# A nanobody interface on a bacterial phosphoribosyltransferase domain

The target is a bacterial protein containing a phosphoribosyltransferase domain. The site considered here combines a stretch of strands, helical tyrosines and several loops, including the C-terminal tail.

Target sequence: MIEIHPKEIKGSWDQGYVLDVHTISSTMIGYNEFGHPEFDTVRSPLGELVYRLKYRGERGAIPSIVEAITGFMKTSGINPDVVVPMPPSKLQRTFQPVIEVGTELAKALGITFNATSLKKSKSTPQMKDVGDFSARVATLEATFLSDRDLEGRSVLLLDDLFQSGATMNVAARTLKRQGLVKSVCALALTRTRN

The binder is a 125-residue nanobody, numbered sequentially rather than by an antibody convention.

Starting sequence: QVQLQESGGGLVQAGGSLRLSCAASGHISNDYVMGWFRQAPGKEREFVGAIAWGDGSTSYADSVKDRFTISRDNAKNTVYLEMNNLKPEDTAVYYCAATLIDGAESYPFGEIDYWGQGTQVTVSS

Backbone model:
Amino acid sequence: MIEIHPKEIKGSWDQGYVLDVHTISSTMIGYNEFGHPEFDTVRSPLGELVYRLKYRGERGAIPSIVEAITGFMKTSGINPDVVVPMPPSKLQRTFQPVIEVGTELAKALGITFNATSLKKSKSTPQMKDVGDFSARVATLEATFLSDRDLEGRSVLLLDDLFQSGATMNVAARTLKRQGLVKSVCALALTRTRN
Amino acid sequence: QVQLQESGGGLVQAGGSLRLSCAASGHISNDYVMGWFRQAPGKEREFVGAIAWGDGSTSYADSVKDRFTISRDNAKNTVYLEMNNLKPEDTAVYYCAATLIDGAESYPFGEIDYWGQGTQVTVSS
Repeated sequence: MIEIHPKEIKGSWDQGYVLDVHTISSTMIGYNEFGHPEFDTVRSPLGELVYRLKYRGERGAIPSIVEAITGFMKTSGINPDVVVPMPPSKLQRTFQPVIEVGTELAKALGITFNATSLKKSKSTPQMKDVGDFSARVATLEATFLSDRDLEGRSVLLLDDLFQSGATMNVAARTLKRQGLVKSVCALALTRTRN
Repeated sequence: QVQLQESGGGLVQAGGSLRLSCAASGHISNDYVMGWFRQAPGKEREFVGAIAWGDGSTSYADSVKDRFTISRDNAKNTVYLEMNNLKPEDTAVYYCAATLIDGAESYPFGEIDYWGQGTQVTVSS
């Protein structure tokens, strides 16, 4: 069982956690034959598994990732009714690591996996809503919709990487306000360094 | 989640210099790499250089090494490309890019999370 270093994250959820930092250190050492940067990167144990899954397609990492999640949830008293993944980004891969992990996690917990109720929505910026650049960008990227199939449920909202939390906050609010869920526990596998 | 805005492009004589800027909106973590690509008319977009946000380490394509310098200003969330001794073959649209380090090297075509709109650099002979 891999070592993790969980940390509480604050937001629009009832509980929120990240299980470890993703990257401990990284130094650019050159670029490859395709013109892409190369790095000497040291990751946390969980960060390494997430990297191998996401970028190398190594599905053999999934059992260890799920074991880390379930172990943490048991010791923390987290008992959701349903696992809900953060919706994939617009630049989608044919392989979706949060969906794959979330499916196996729900199976291990004996609960439902729901990847259909929470969706990204189209956002149209208004010219008169011009604020600072950061505020406008957050508004454009953070709009979600939820149906009511999860009404009254205790939701585990799952993501692979926690950065600022802006998108995850909006998703949690959407689940509560539109989806009428009972509670949201936000869980990210890893977080970026500051 | 991150938007990139380039500035500083324009027309310059061969042998001259330009400085491009790329301002990033939102949080740029130490897990990001930011960099520059360029695309000349009728050609594929090509790597110019990059800087790791965490430790400031840099890498450059051979064609621009010794002539171009990338730097950053953490307080302004901005990366710079200082281009010296410009040549007509440097004429291109220059794009700022940002991505997580994990994605920058791994996928056959590279996974760039965010692109700027581009700024035109034209070097007259």

All structures and binding changes described here are computed, not measured. Each design is compared with the parent sequence, the best obtained up to that point, and every replacement is in the binder.

## CDR1, CDR2 and the target's tail

Combining D31L (CDR1), I51L (CDR2) and F109Y (CDR3) is predicted to weaken binding greatly. In the parent sequence, D31 forms a salt bridge with target R193 and a hydrogen bond to its backbone, while the other positions have little or no contact. Leucine can supply neither polar bond, a plausible cause, but the model cannot place this design reliably.

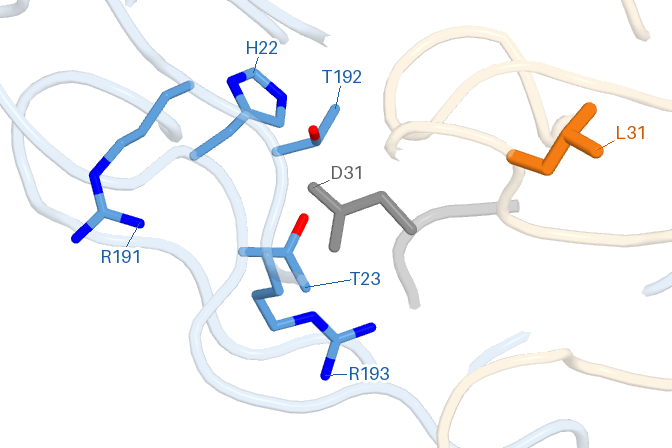
D31L laid onto the earlier pose near target T192 and R193, with the old side chain gray, the new one orange and target residues blue. In every panel, a dashed line is a polar contact in that particular model; the description keeps to bonds found in a majority of the models.

I51P with S57Y renders the binder far less potent in the prediction. Binder S57 rests against target M28, whereas I51 has no stable contact. No dependable pose emerges; proline may distort the CDR2 strand, or tyrosine may crowd the surface.

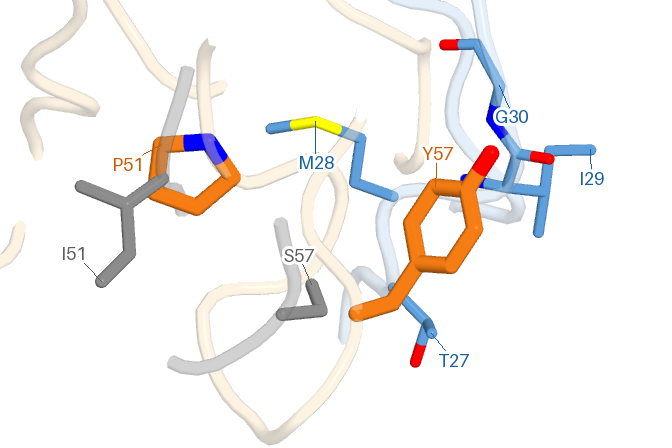
S57Y and I51P laid onto the earlier pose near target T27, M28 and G30.

The binder with G26Y, Y32Q and D55L is predicted to underperform the parent sequence badly. Of these binder residues, only Y32 engages the target, hydrogen bonding to Q163. The new arrangement is too uncertain to identify a cause.

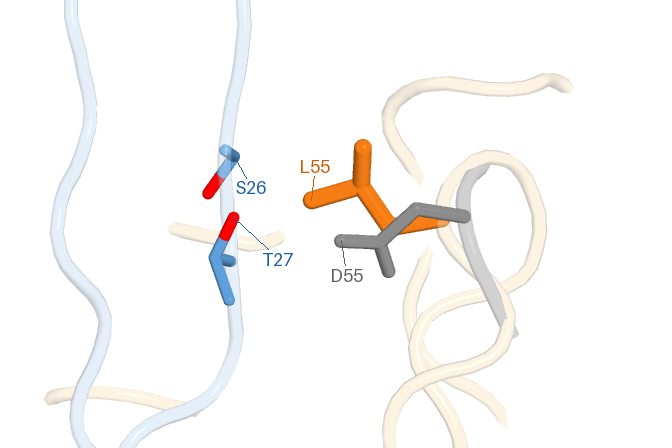
D55L laid onto the earlier pose near target S26 and T27.

## CDR3 and its neighbours around target Y55 and R43

According to the structural model, G103A in CDR3 increases binding. Glycine only grazes target Y55, whereas alanine sits against it. The added methyl group probably provides nonpolar contact with the ring and may also steady the loop. This design becomes the parent sequence.

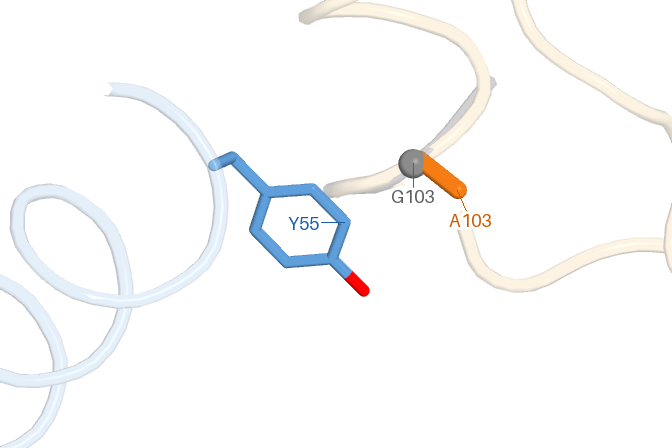
G103A beside target Y55.

The replacements Y32W, T58I and E105D together weaken predicted binding sharply. Binder W32 hydrogen bonds to target Q163, and I58 contacts little. Binder E105 had a salt bridge to target R43 and a hydrogen bond to T41; aspartate loses both, though it stays against F39. Its shorter reach is a likely factor, but the pose also shifts, costing contacts with target T27, M28 and Y31.

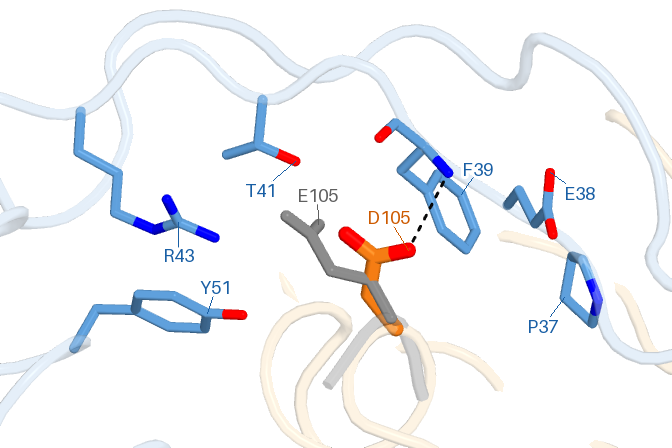
E105D among target F39, T41 and R43.

A103V with P108D, both in CDR3, renders the binder more potent in the model. Valine keeps the contact with target Y55 and offers more nonpolar surface. D108 has no lasting contact, but neighbouring binder F109 settles against target H36. Either replacement could be responsible, and both are carried forward.

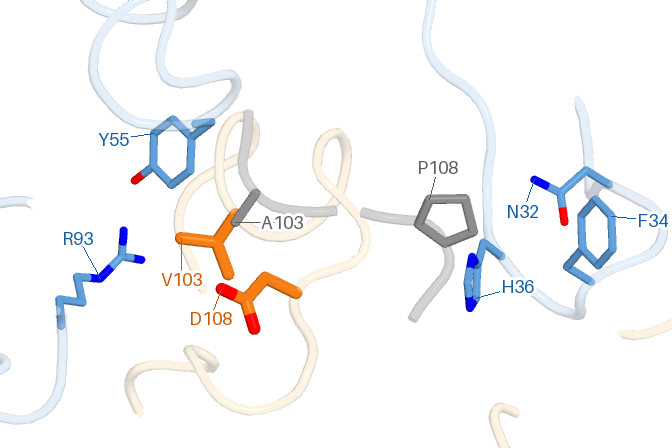
A103V and P108D with target H36, Y55 and R93.

The binder with S29V and L100V is expected to fall far short of the parent sequence. Binder S29 hydrogen bonds to the backbone of target R193, and L100 lies against target L161. Valine lacks both serine's hydroxyl and leucine's reach, though without a trustworthy pose these explanations remain tentative.

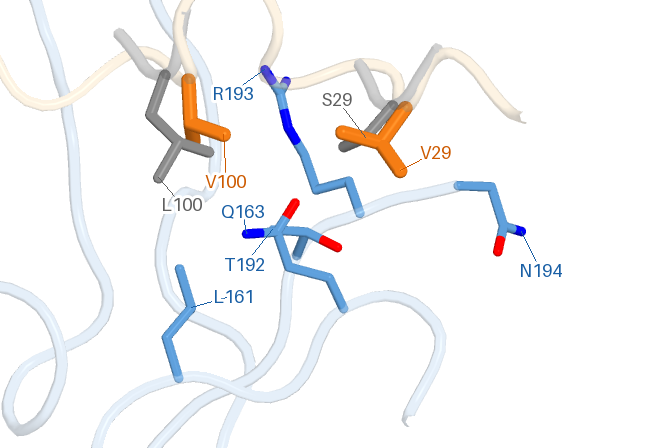
L100V and S29V laid onto the earlier pose near target L161, Q163 and R193.

In the model, E105R alone decreases binding drastically. The glutamate links target F39, T41 and R43, and with arginine the binder finds no reliable position. A positive charge facing R43 probably turns attraction into repulsion. Together with the aspartate design, this suggests that both charge and length matter.

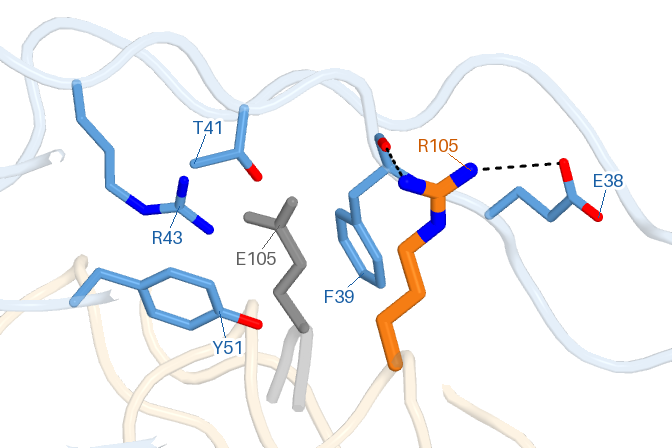
E105R near target F39, T41 and R43.

## The surfaces at target Q163, F39 and M28

The CDR1 replacement Y32T leaves predicted binding essentially as it is. Threonine gives up the hydrogen bond to target Q163, while binder L100 moves from target L161 to Q163. The tyrosine's bond thus appears dispensable, perhaps because nearby contacts compensate. The parent sequence is retained.

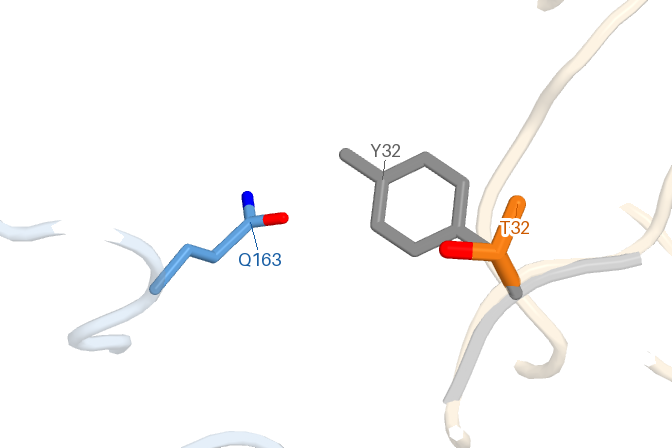
Y32T beside target Q163.

A104Y with Y107G in CDR3 renders the binder more potent by prediction. Alanine touches target F39, while the larger tyrosine covers both P37 and F39, and its backbone hydrogen bonds to H36. Position 107 largely releases target H36, and binder E105 gains a backbone bond to it. Moving bulk to position 104 may suit this nonpolar patch, and the pair enters the parent sequence.

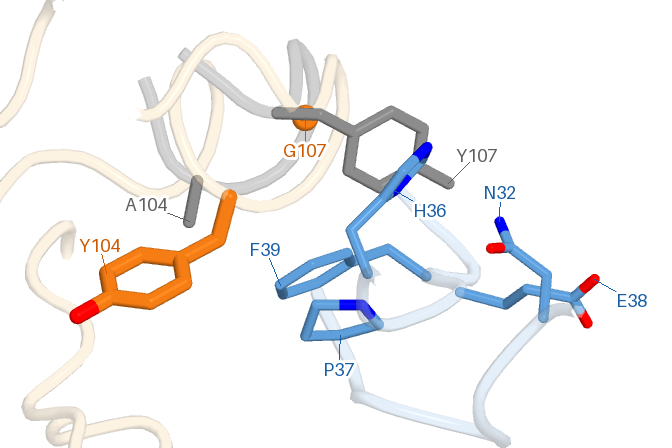
A104Y and Y107G near target H36, P37 and F39.

The binder with I51V in CDR2 roughly matches the parent sequence in predicted binding. Both side chains only brush target M28, so removing a methyl group probably matters little, although binder S57 gains contact with target T27. The replacement is not adopted from this design.

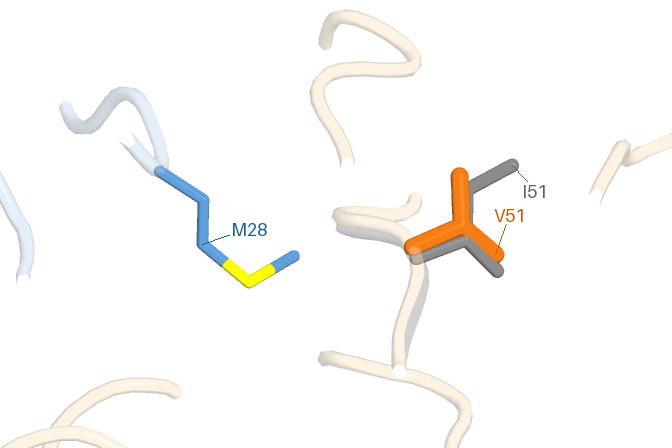
I51V beside target M28.

According to the model, S59Y, E105T and S106G decrease binding severely. Binder S59 had contacted target M28 and hydrogen bonded to the G30 backbone; tyrosine instead lies against H36 and P37. Threonine loses all of E105's contacts, and glycine leaves target Y51 and Y55 for a backbone bond to H36. The binder adopts another pose, so the cost cannot be apportioned.

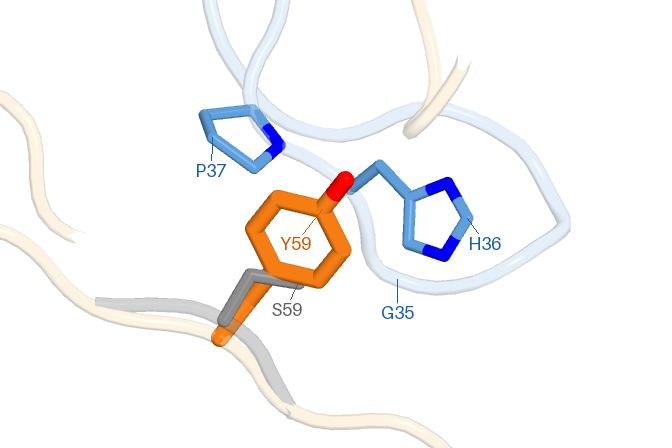
S59Y near target G35, H36 and P37, with the old binder laid onto the new pose.

Combining I51V in CDR2 with Y104M and G110D in CDR3 strengthens predicted binding. Methionine still covers target P37 and F39, although the backbone bonds to H36 disappear. D110 keeps glycine's backbone bond to target K90, and binder E111 gains a salt bridge to that lysine. Since I51V alone is neutral, the benefit probably comes from CDR3, through a flexible nonpolar side chain, added negative charge or both. All three are carried forward.

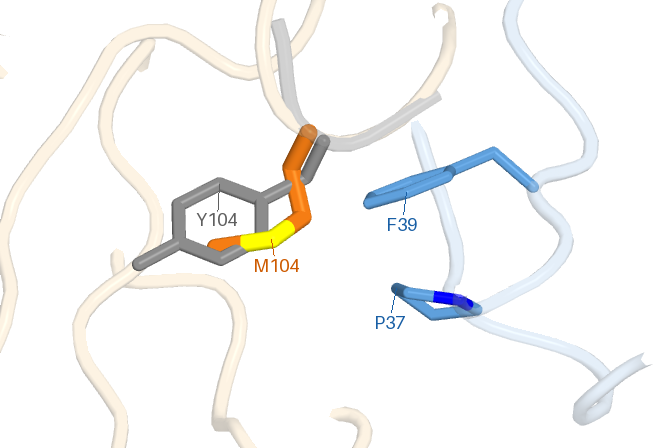
Y104M against target P37 and F39.

## The strand face and the charged contacts of CDR3

V33L (CDR1) with D102E (CDR3) renders the binder much less potent in the prediction. Leucine keeps valine's contact with target F39 but loses M28. Glutamate preserves aspartate's bonds to target H22 and R43 and its contact with Y51 and Y55. The pose shifts, however, and binder F47 and A50 leave target Y31 and M28, suggesting that the longer side chains displace the binder.

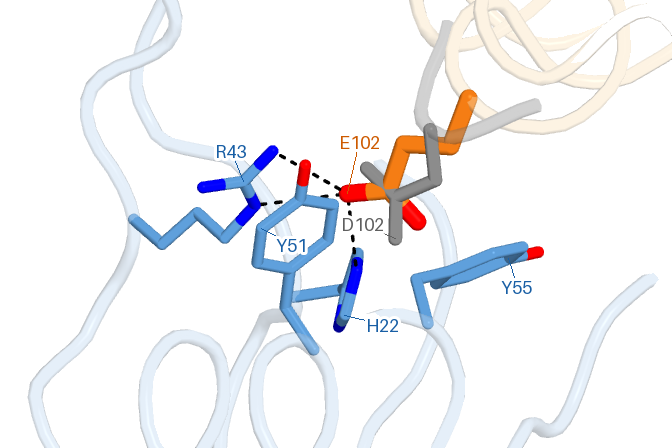
D102E among target H22, R43, Y51 and Y55.

The binder with V33L alone underperforms the parent sequence in the model. Contact with target M28 is again lost, as is the backbone bond from binder D110 to target K90. Valine's compact shape seems to fit better between M28 and F39. The milder loss implies that D102E adds to the cost in the preceding design.

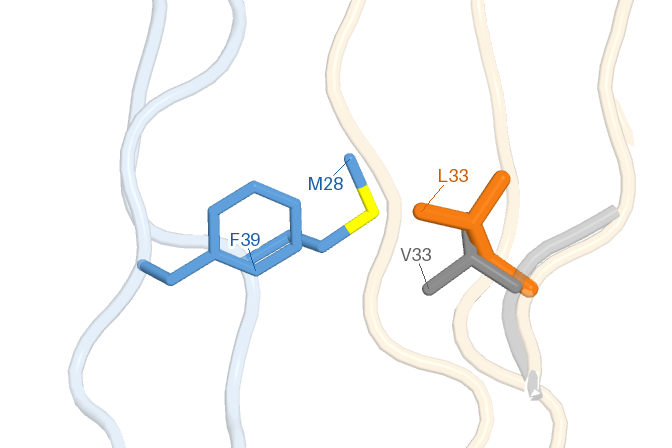
V33L beside target M28 and F39.

By the model's estimate, S57D, I101V and E111L decrease binding greatly. In an altered pose, binder position 57 abandons target T27 and M28, and position 101 loses S26 and F39. Leucine at 111 meets target Y51 but cannot reproduce glutamate's salt bridges to K90 and R93. Any of these losses could drive the result.

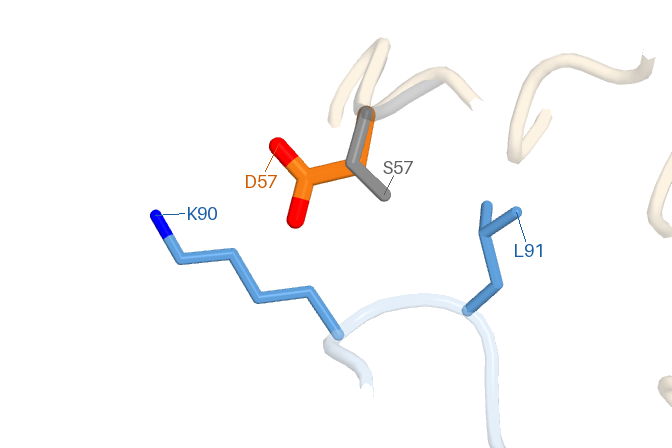
S57D near target K90 and L91, with the old binder laid onto the new pose.

The CDR3 replacements L100P, M104F and F109Y are predicted to weaken binding markedly. Binder F104 still covers target P37 and F39, and Y109 adds a hydrogen bond to H36. Proline, however, loses target L161, and the salt bridge from binder E111 to target K90 breaks. Proline's constraint on the loop is a plausible but untested cause.

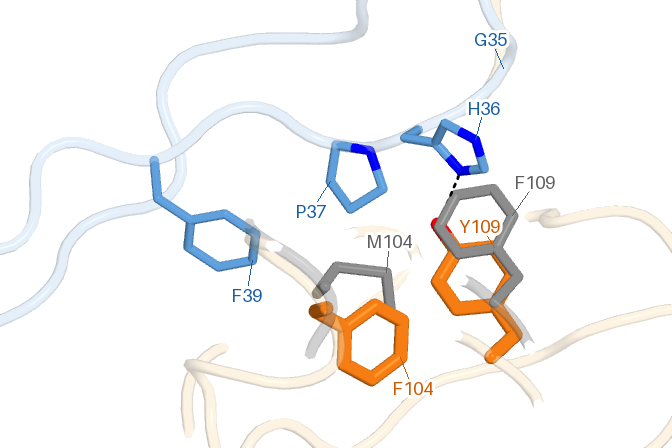
M104F and F109Y near target H36, P37 and F39.

S57Q, S59G and D110Q render the binder far less potent in the model. The CDR2 replacements remove the serines' hydrogen bonds to the backbone of target M28 and G30, along with most contact with M28. Target K90 loses its bonds to binder positions 110 and 111. Both regions loosen, and their contributions cannot be separated.

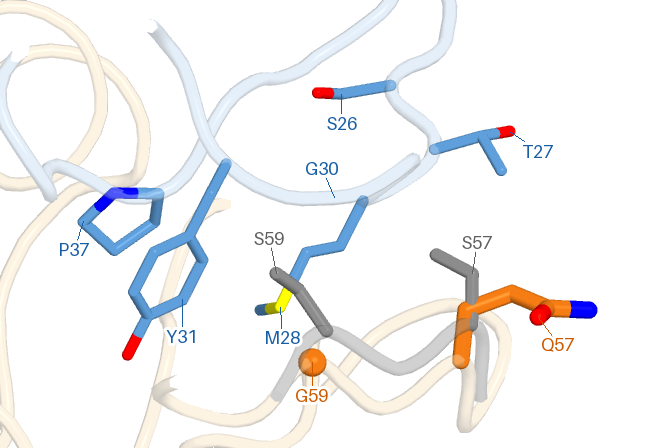
S57Q and S59G along target T27, M28, G30 and Y31.

## The assembled interface

The best design carries I51V, G103V, A104M, Y107G, P108D and G110D. It is predicted to bind far better than the starting sequence, with a confidently modelled interface.

Final sequence: QVQLQESGGGLVQAGGSLRLSCAASGHISNDYVMGWFRQAPGKEREFVGAVAWGDGSTSYADSVKDRFTISRDNAKNTVYLEMNNLKPEDTAVYYCAATLIDVMESGDFDEIDYWGQGTQVTVSS

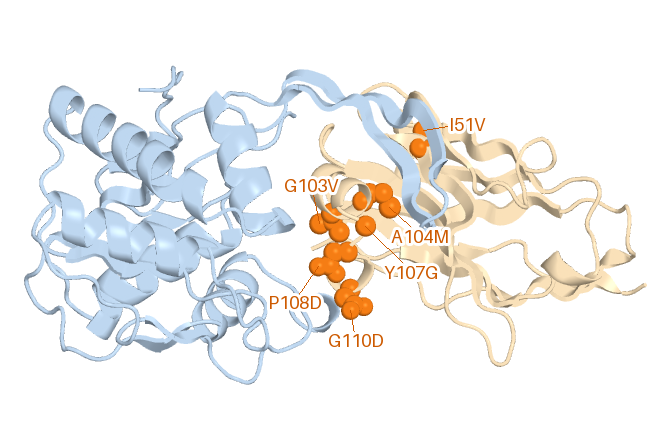
The whole final complex, with the target pale blue, the binder pale orange and side chains differing from the start as orange spheres.

The predictions favor a CDR3 that combines nonpolar contact with well-placed acids. Binder position 103 suits a small nonpolar side chain against target Y55, and position 104 suits methionine or tyrosine over P37 and F39. Binder D102 and E105 meet target R43, while E111, beside D110, meets K90 and R93. Binder L100, I101 and F109 supply further contact at target L161, F39 and H36.

Outside CDR3, the model favors compact V33 between target M28 and F39, serines at 57 and 59 bonding to the strand backbone, and S29, N30 and D31 holding the tail around target R193. Binder positions 32 and 51 tolerate threonine and valine, respectively.

The clearest replacements to avoid are arginine at 105 and leucine at 33. Changing the length of the acids facing target R43, replacing the CDR2 serines and introducing proline at 51 or 100 also appear unfavorable, although that evidence comes only from combined replacements.